Student: A methionine stands out at this site, its greasy side chain within reach of all three helices of a 91-residue minibinder. The target is a VapC family toxin from a Corynebacterium type II toxin-antitoxin system.

Target sequence: MIIADTNVISEVMKPTPDKQVLQWWHRTTAETVAITAMTLSELHAGIMLLPDGHRRDSLAKALHTSLQNQVVIPFDAQAAFQFGVVVSRRRQLGKPISTVDAQIAATCRAYSATCATGNIKDFSDTGVTLLNPREE

Starting binder: SPKLSKKELKKKKKQEKKMKEVHKLMKRVLESDDEDLEDELFEEMLDIHKEGGINILPLVVTMVAVFIRKYEERAARRAKKNGGAGGAKNN

The two are predicted to dock like this:
């Protein structure tokens, strides 16, 4: 199982996207790549920051509909017990990790999932197998 | 990889052309202050969503980022113009 972080997902839609990331994405489907509930919450929060109006409401509806075909992994008790392991390890190494990135890493650990990320440093030394789509 | 049927290949090529047009339009939106282009970009997103067959999640993420940026740019310009005049702007 592959879990993609937000930056990998958004690269596909940039005005000048990385060709290797696009090719990697086209080889995968929504059924083979999952996101975490934390990534979903970041996306929804981003939409709610937009001005009240038709664009915000339509984007929120599009997000909701996209989930019908998207595997979303919950932040459950198993992930919660991995969270402490991730945070303590990074802190002991002098490399503090953000709460959201620690939750993503903890979920990947709990599900034995590979984390697809364009920024390896964000997830280094978390005990998660990392995949950079630029190098696949 | 599995071989696609003739119909599936045609649909895939059509979707790829659409995505290329979206990327070009997105670049124009980011390089300008043109609300008609933003509306066009938004309508293209809705059309892609309605047609289906594409994972729209990356497009939603990128659209949010683009529209937040444009909203902030306009707010900054409005504050700069009004701050010099001391006008009573409400909302």
């Amino acid at each position: 199982m592959i879990i993609a972080d937000t930056n990998v997902i958004s690269e596909v839609m940039k005005p000048t996207p990385d060709k290797q990331v696009l090719q990697w994405w086209h080889r995968t489907t929504a059924e083979t790549v999952a996101i975490t509930a934390m990534t979903l919450s970041e996306l929804h929060a981003g939409i709610m920051l937009l001005p009240d109006g038709h664009r915000r409401d339509s984007l929120a509806k599009a997000l909701h509909t996209s989930l019908q075909n998207q595997v979303v992994i919950p932040f459950d008790a198993q992930a919660a017990f991995q969270f402490g392991v991730v945070v303590s390890r990074r802190r002991q190494l002098g490399k503090p990790i953000s709460t959201v990135d620690a939750q993503i890493a903890a979920t990947c650990r709990a599900y034995s999932a590979t984390c697809a990320t364009g920024n390896i440093k964000d997830f280094s030394d978390t005990g998660v197998t990392l995949l950079n789509p630029r190098e696949e | 990889s599995p071989k696609l049927s003739k119909k599936e290949l045609k649909k895939k090529k059509k979707q790829e052309k659409k995505m290329k047009e979206v990327h070009k339009l997105m670049k124009r939106v980011l390089e300008s202050d043109d609300e008609d282009l933003e509306d066009e970009l938004f309508e293209e997103m809705l059309d892609i969503h309605k047609e289906g067959g594409i994972n729209i999640l990356p497009l939603v993420v990128t659209m949010v980022a683009v529209f937040i940026r444009k909203y902030e740019e306009r707010a900054a310009r409005r504050a700069k113009k009004n701050g010099g005049a001391g006008g009573a702007k409400n909302n």

How do the two meet?

Tutor: The structures are models, and every verdict on binding is computed from them rather than measured. That methionine is target M13, met by the binder's first helix. The second helix faces target R55, and the third lies between target I9, L43, I47 and L63. Each design makes swaps in the best design so far and is compared with it.

Student: Swapping V to D at position 60 and F to L at position 67 leaves binding about equal. True or false?

Tutor: False; it is predicted to be far worse, with no reliable pose. Binder V60 rests on target A62 and L63, and binder F67 on target L50, R55 and L59. Burying a charge in that oily patch is probably costly, and leucine offers less surface than the ring.

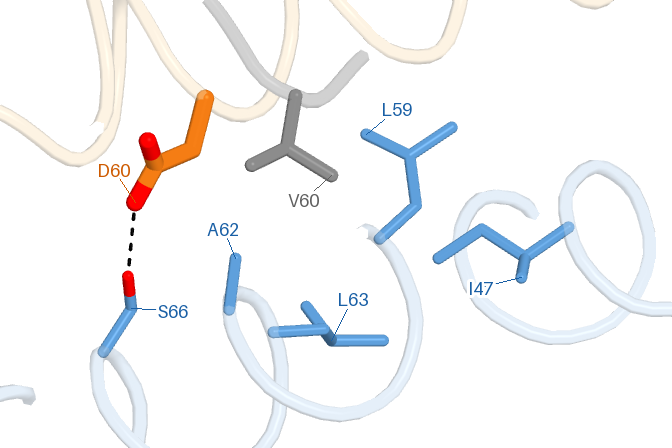
V to D at position 60 near target A62 and L63, with the old side chain gray, the new one orange and target residues blue. Here and below, any dashes link polar atoms that lie close in one sampled model; the text counts only contacts that most of the models share.

Student: Does a design with M to L at position 26, L to A at position 57 and F to I at position 67 bind less well?

Tutor: Yes, less well by prediction, and its placement is uncertain. Binder M26 originally touches target M13, while binder L57 reaches target I9, I35 and Q70. Alanine probably leaves that hollow underfilled, though the other swaps may contribute.

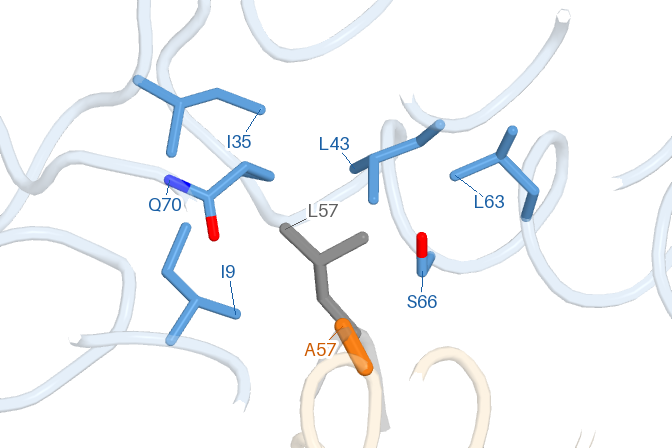
L to A at position 57, laid onto the earlier pose, near target I9, I35 and Q70.

Student: Assume L to M at position 30, M to Y at position 45, V to L at position 61 and F to W at position 67. Is binding predicted to drop?

Tutor: Yes, it is. Binder residues 30 and 67 keep their partners, residue 45 moves from target L59 to A62, and residue 61 trades target S10 for I9 and W25 while keeping L43. These shifts reveal no obvious culprit.

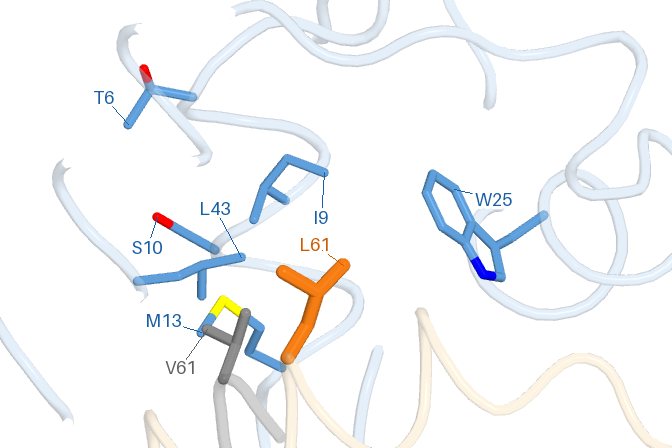
V to L at position 61 among target I9, S10, W25 and L43.

Student: What is your estimate for V to M at position 60 with V to A at position 64: stronger, weaker or preserved binding?

Tutor: Weaker, by this estimate, with no dependable pose. Binder V64 sits against target G46 and I47. Alanine may leave a gap there, while methionine may crowd target A62 and L63.

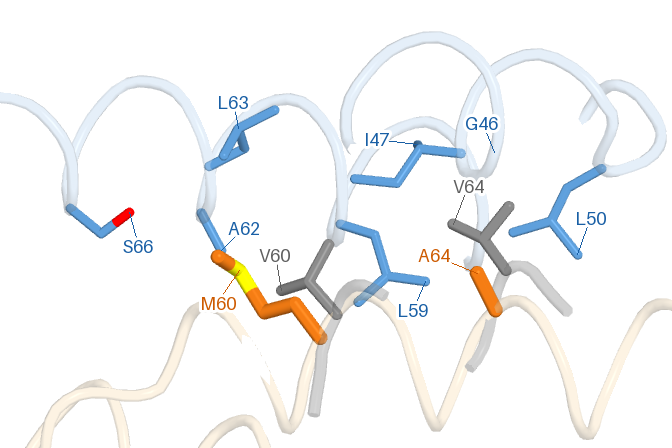
V to M at position 60 and V to A at position 64 near target G46, I47, A62 and L63.

Student: Do L to R at position 59 and F to L at position 67 disrupt association?

Tutor: Yes, severely, in the prediction, and the binder finds no convincing position. Its L59 normally leans on target M13, so arginine brings charge to a nonpolar contact just as the ring at 67 disappears.

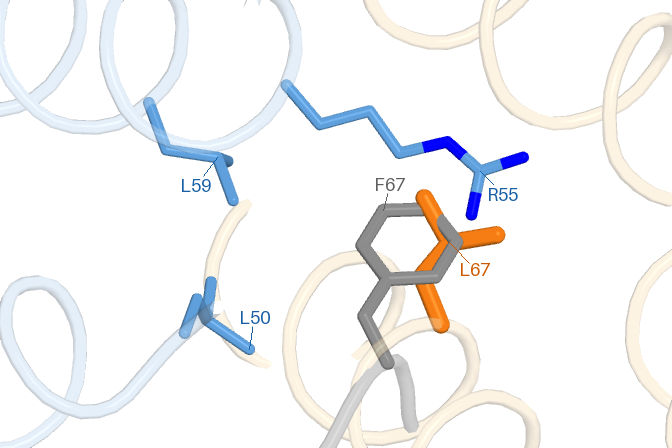
F to L at position 67, laid onto the earlier pose, beside target L50, R55 and L59.

Student: Should L to K at position 9, Q to K at position 15 and H to Y at position 49 go into affinity maturation?

Tutor: They are optional; predicted binding is about the same, so the starting design stays. Binder positions 9 and 15 have no steady partner before or after. The tyrosine keeps target T65, hydrogen-bonds to it and reaches A62, but contacts with target P15 and P17 fade, perhaps offsetting that.

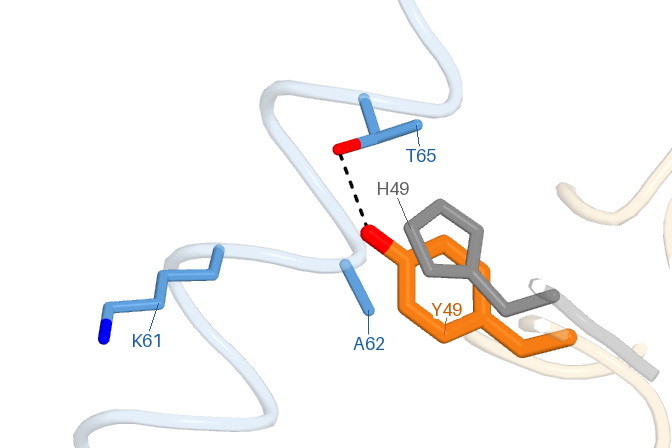
H to Y at position 49 beside target A62 and T65.

Student: With F to W at position 42 and L to K at position 59, binding stays about equal. True or false?

Tutor: False; the model has it worse and cannot settle on a pose. Binder F42 lies along target H54, R55 and S58, where tryptophan may be too bulky. Lysine, like arginine earlier, is probably a poor neighbor for target M13.

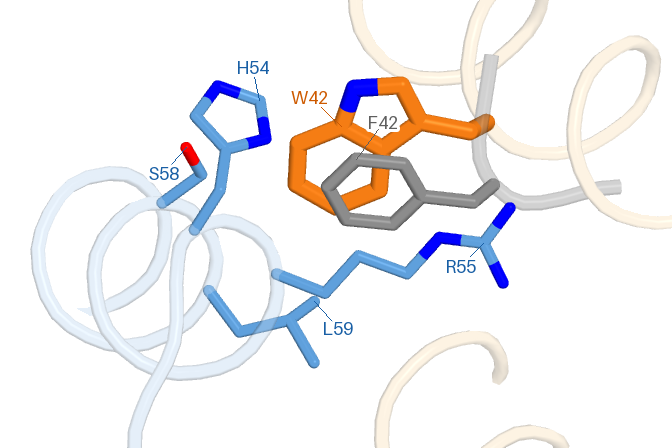
F to W at position 42 near target H54, R55 and S58.

Student: Is binding poorer with E to I at position 35, L to T at position 46 and V to L at position 61?

Tutor: Yes, poorer as computed, without a trustworthy pose. Binder E35 and L46 only graze target R55 and S58, respectively, whereas binder V61 nestles against target S10 and L43. Leucine may fit there awkwardly, but it is not tested alone.

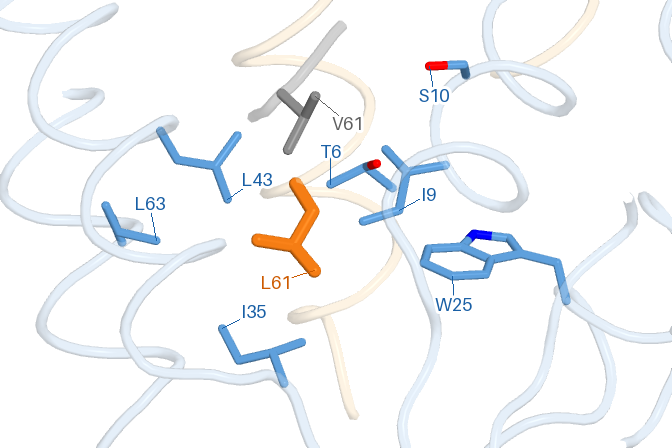
V to L at position 61 near target I9, S10 and L43.

Student: Suppose we swap L to P at position 57 and F to L at position 67. Does predicted binding fall?

Tutor: It falls, and the docking is uncertain. Proline cannot match leucine's reach toward target I9, I35 and Q70, and may distort the third helix. The ring that covers target L50 and L59 is gone too.

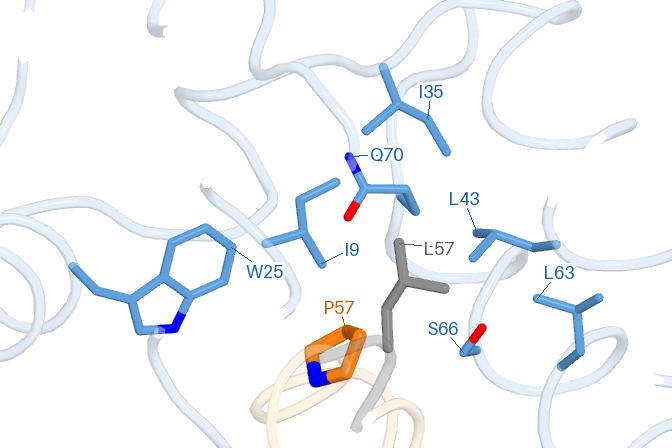
L to P at position 57, laid onto the earlier pose, near target I9, I35 and Q70.

Student: Would T to L at position 62 with E to K at position 72 strengthen, weaken or preserve binding?

Tutor: Strengthen it, by this estimate, making this the best design so far. Binder T62 touches target M13 and hydrogen-bonds to the backbone of S10, yet its replacement has no steady contact, and neither residue at 72 has any. The contacts don't explain the gain. Leucine does favor a helix more than threonine, which might help.

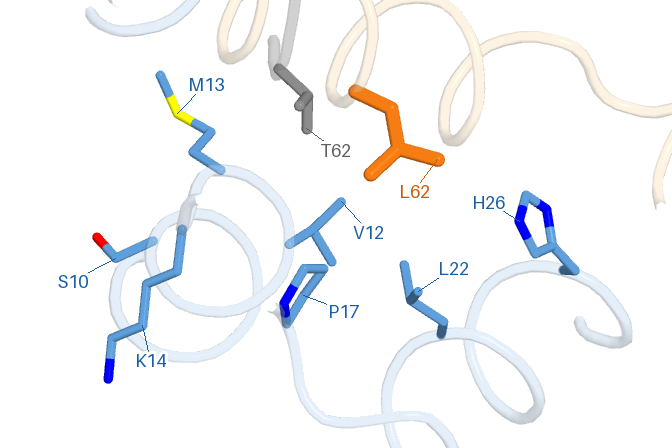
T to L at position 62 near target S10, M13 and K14.

Student: Is association disrupted by L to I at position 30, V to F at position 64 and Y to I at position 71?

Tutor: Yes, it is predicted to suffer badly. Binder residue 30 still brushes target P15, and residue 71 still meets target P51. The new F64 adds target L50 to G46 and I47, but binder F67 loses L50 and binder I68 loses G46. The ring may be displacing its neighbors.

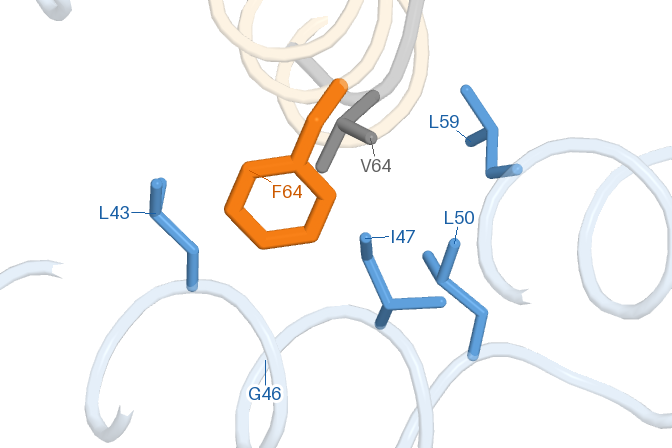
V to F at position 64 against target G46, I47 and L50.

Student: Should we adopt E to Y at position 38, V to L at position 61, V to H at position 64 and R to L at position 69?

Tutor: No; they seem to undermine modeled binding greatly, leaving no credible pose. Tyrosine cannot keep binder E38's salt bridge to target R55, and histidine puts a polar ring against target G46 and I47. Leucine again replaces the valine on target L43, while binder R69 has no steady contact to lose.

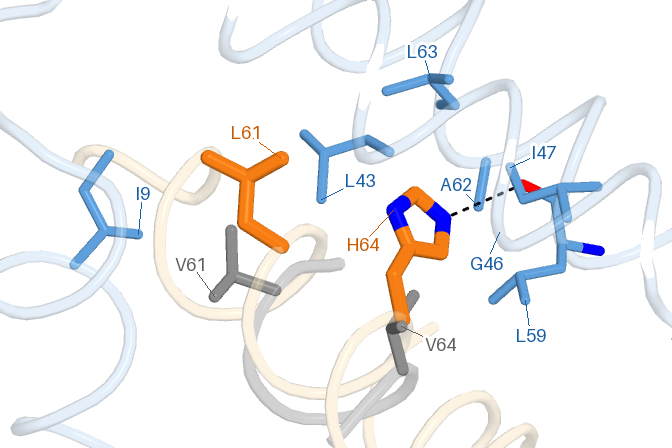
V to H at position 64 and V to L at position 61 near target L43, G46 and I47.

Student: A design with D to E at position 39, L to I at position 57, A to V at position 65 and Y to F at position 71 binds about equally. True or false?

Tutor: False; it is expected to bind worse. Binder residue 39 keeps its salt bridge to target R55, 57 stays on target Q70, 71 stays on target P51, and 65 still lacks a partner. Binder V60 loses target A62, but other contacts appear, so the cause is unclear.

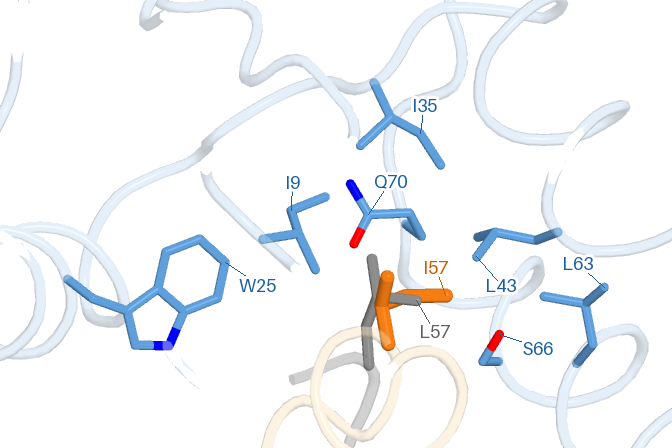
L to I at position 57 near target I35, S66 and Q70.

Student: Does binding weaken with L to K at position 30, V to I at position 61, A to K at position 65 and I to V at position 68?

Tutor: No, it is predicted to be far better, and this becomes the best design so far. Binder I61 extends from target L43 to T6, I9 and S10. Where alanine has no partner, binder K65 hydrogen-bonds to target T6 and N7 and lies against T6 and S10. Binder V68 keeps target G46 and L50, while residue 30 gives up a faint touch on target P15. The new contacts plausibly help, though no swap is isolated.

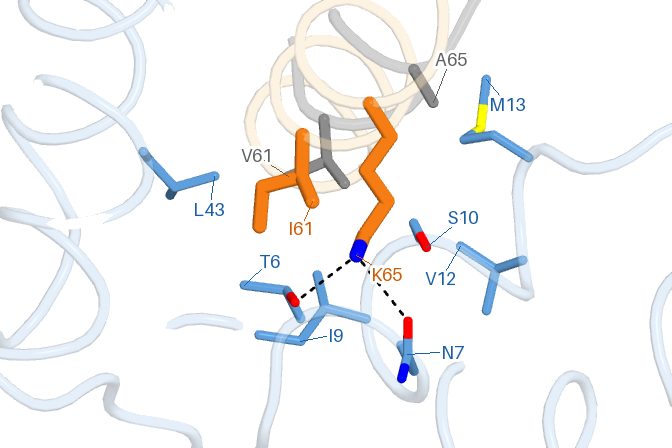
V to I at position 61 and A to K at position 65 near target T6, N7, I9, S10 and L43.

Student: Assume E to N at position 38, F to L at position 42 and I to G at position 61. Is a drop predicted?

Tutor: Yes, a large one. Binder residue 38 loses its salt bridge to target R55, and residue 42 trades target S58 for L50. Glycine hardly reaches target S10 and L43, and binder K65 loses its hydrogen bond to T6. Both charge pairing and packing appear to suffer.

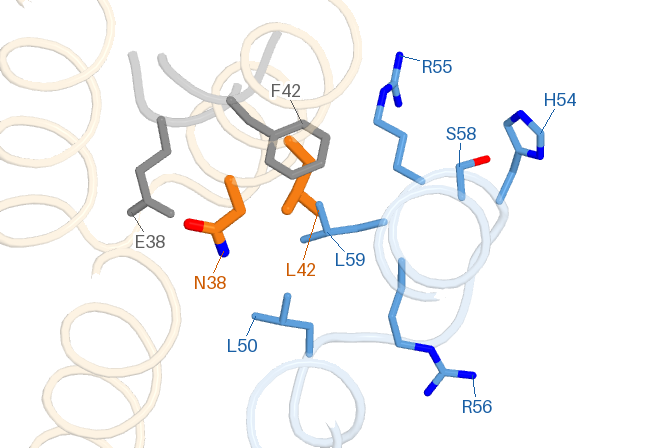
F to L at position 42 and E to N at position 38 near target L50, R55, S58 and L59.

Student: What is your estimate for E to W at position 38 with F to S at position 67?

Tutor: Much weaker binding, by this estimate. Tryptophan lies against target R55 and L59 but cannot pair charges, and binder D39 loses its salt bridge too. Serine touches target L50 instead of R55. That arginine probably prefers its acidic partners and the phenyl ring.

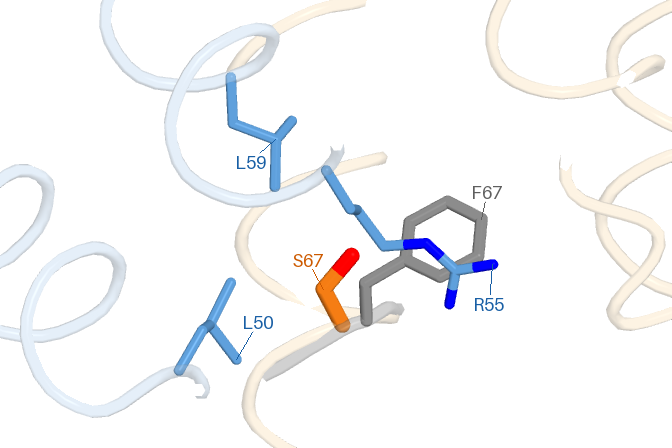
F to S at position 67 near target L50, R55 and L59.

Student: Do L to Q at position 57, I to M at position 61 and K to H at position 65 disrupt association?

Tutor: Yes, heavily, according to the model, which yields no firm pose. Glutamine replaces a nonpolar contact with target S66 and Q70, methionine may fit poorly between target I9 and L43, and histidine probably lacks lysine's reach to target T6 and N7.

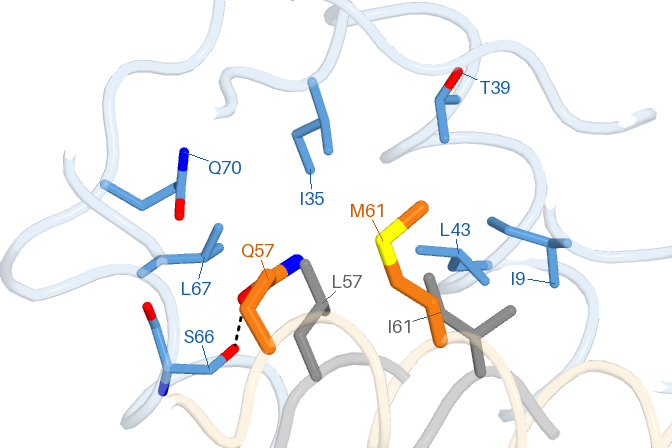
I to M at position 61 and L to Q at position 57 near target I9, L43, S66 and Q70.

Student: Should H to L at position 49, I to V at position 61 and M to A at position 63 go into affinity maturation?

Tutor: Yes; they seem to boost predicted binding, and all are kept. Binder residue 49 leaves target A62 and T65 for M13, a suitable partner for leucine. Binder V61 holds all four of isoleucine's contacts, while A63 only skims target L59, which methionine rests against. Binder H23 also settles onto target M13 and P17. Credit cannot be divided among the swaps.

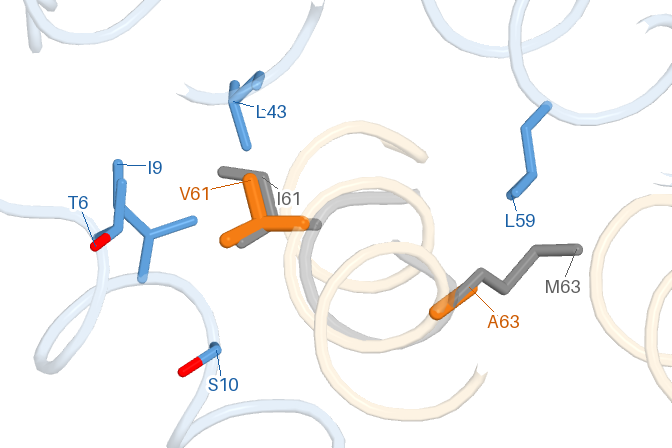
I to V at position 61 and M to A at position 63 near target I9, S10, L43 and L59.

Student: Which design comes out best overall?

Tutor: That last one, predicted to bind far better than the start, with a confidently modeled interface.

Final binder: SPKLSKKELKKKKKQEKKMKEVHKLMKRVKESDDEDLEDELFEEMLDILKEGGINILPLVVLAVKVFVRKYKERAARRAKKNGGAGGAKNN

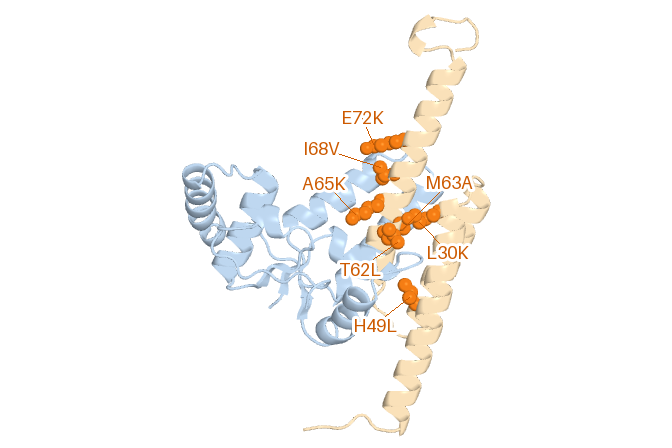
The final complex, with the target pale blue, the binder pale orange and side chains that differ from the start as orange spheres.

Student: So what does this target want from a binder?

Tutor: The predictions favor a close-fitting, nonpolar third helix: leucine at 57 toward target I35 and Q70, valine at 60 and 64, and valine or isoleucine at 61 against target I9 and L43. They favor nonpolar cover for target M13, including leucines at binder positions 49, 59 and 62, and lysine at 65 to hydrogen-bond with target T6, N7 and S10. Around target R55 and L59, they favor acids at binder positions 38 and 39 and phenylalanines at 42 and 67.

Since swaps always come in groups, the warnings are inferences: avoid charge at binder positions 59 and 60, rings at 64, leucine, methionine or glycine at 61, and giving up L57, F67 or the salt bridges to target R55.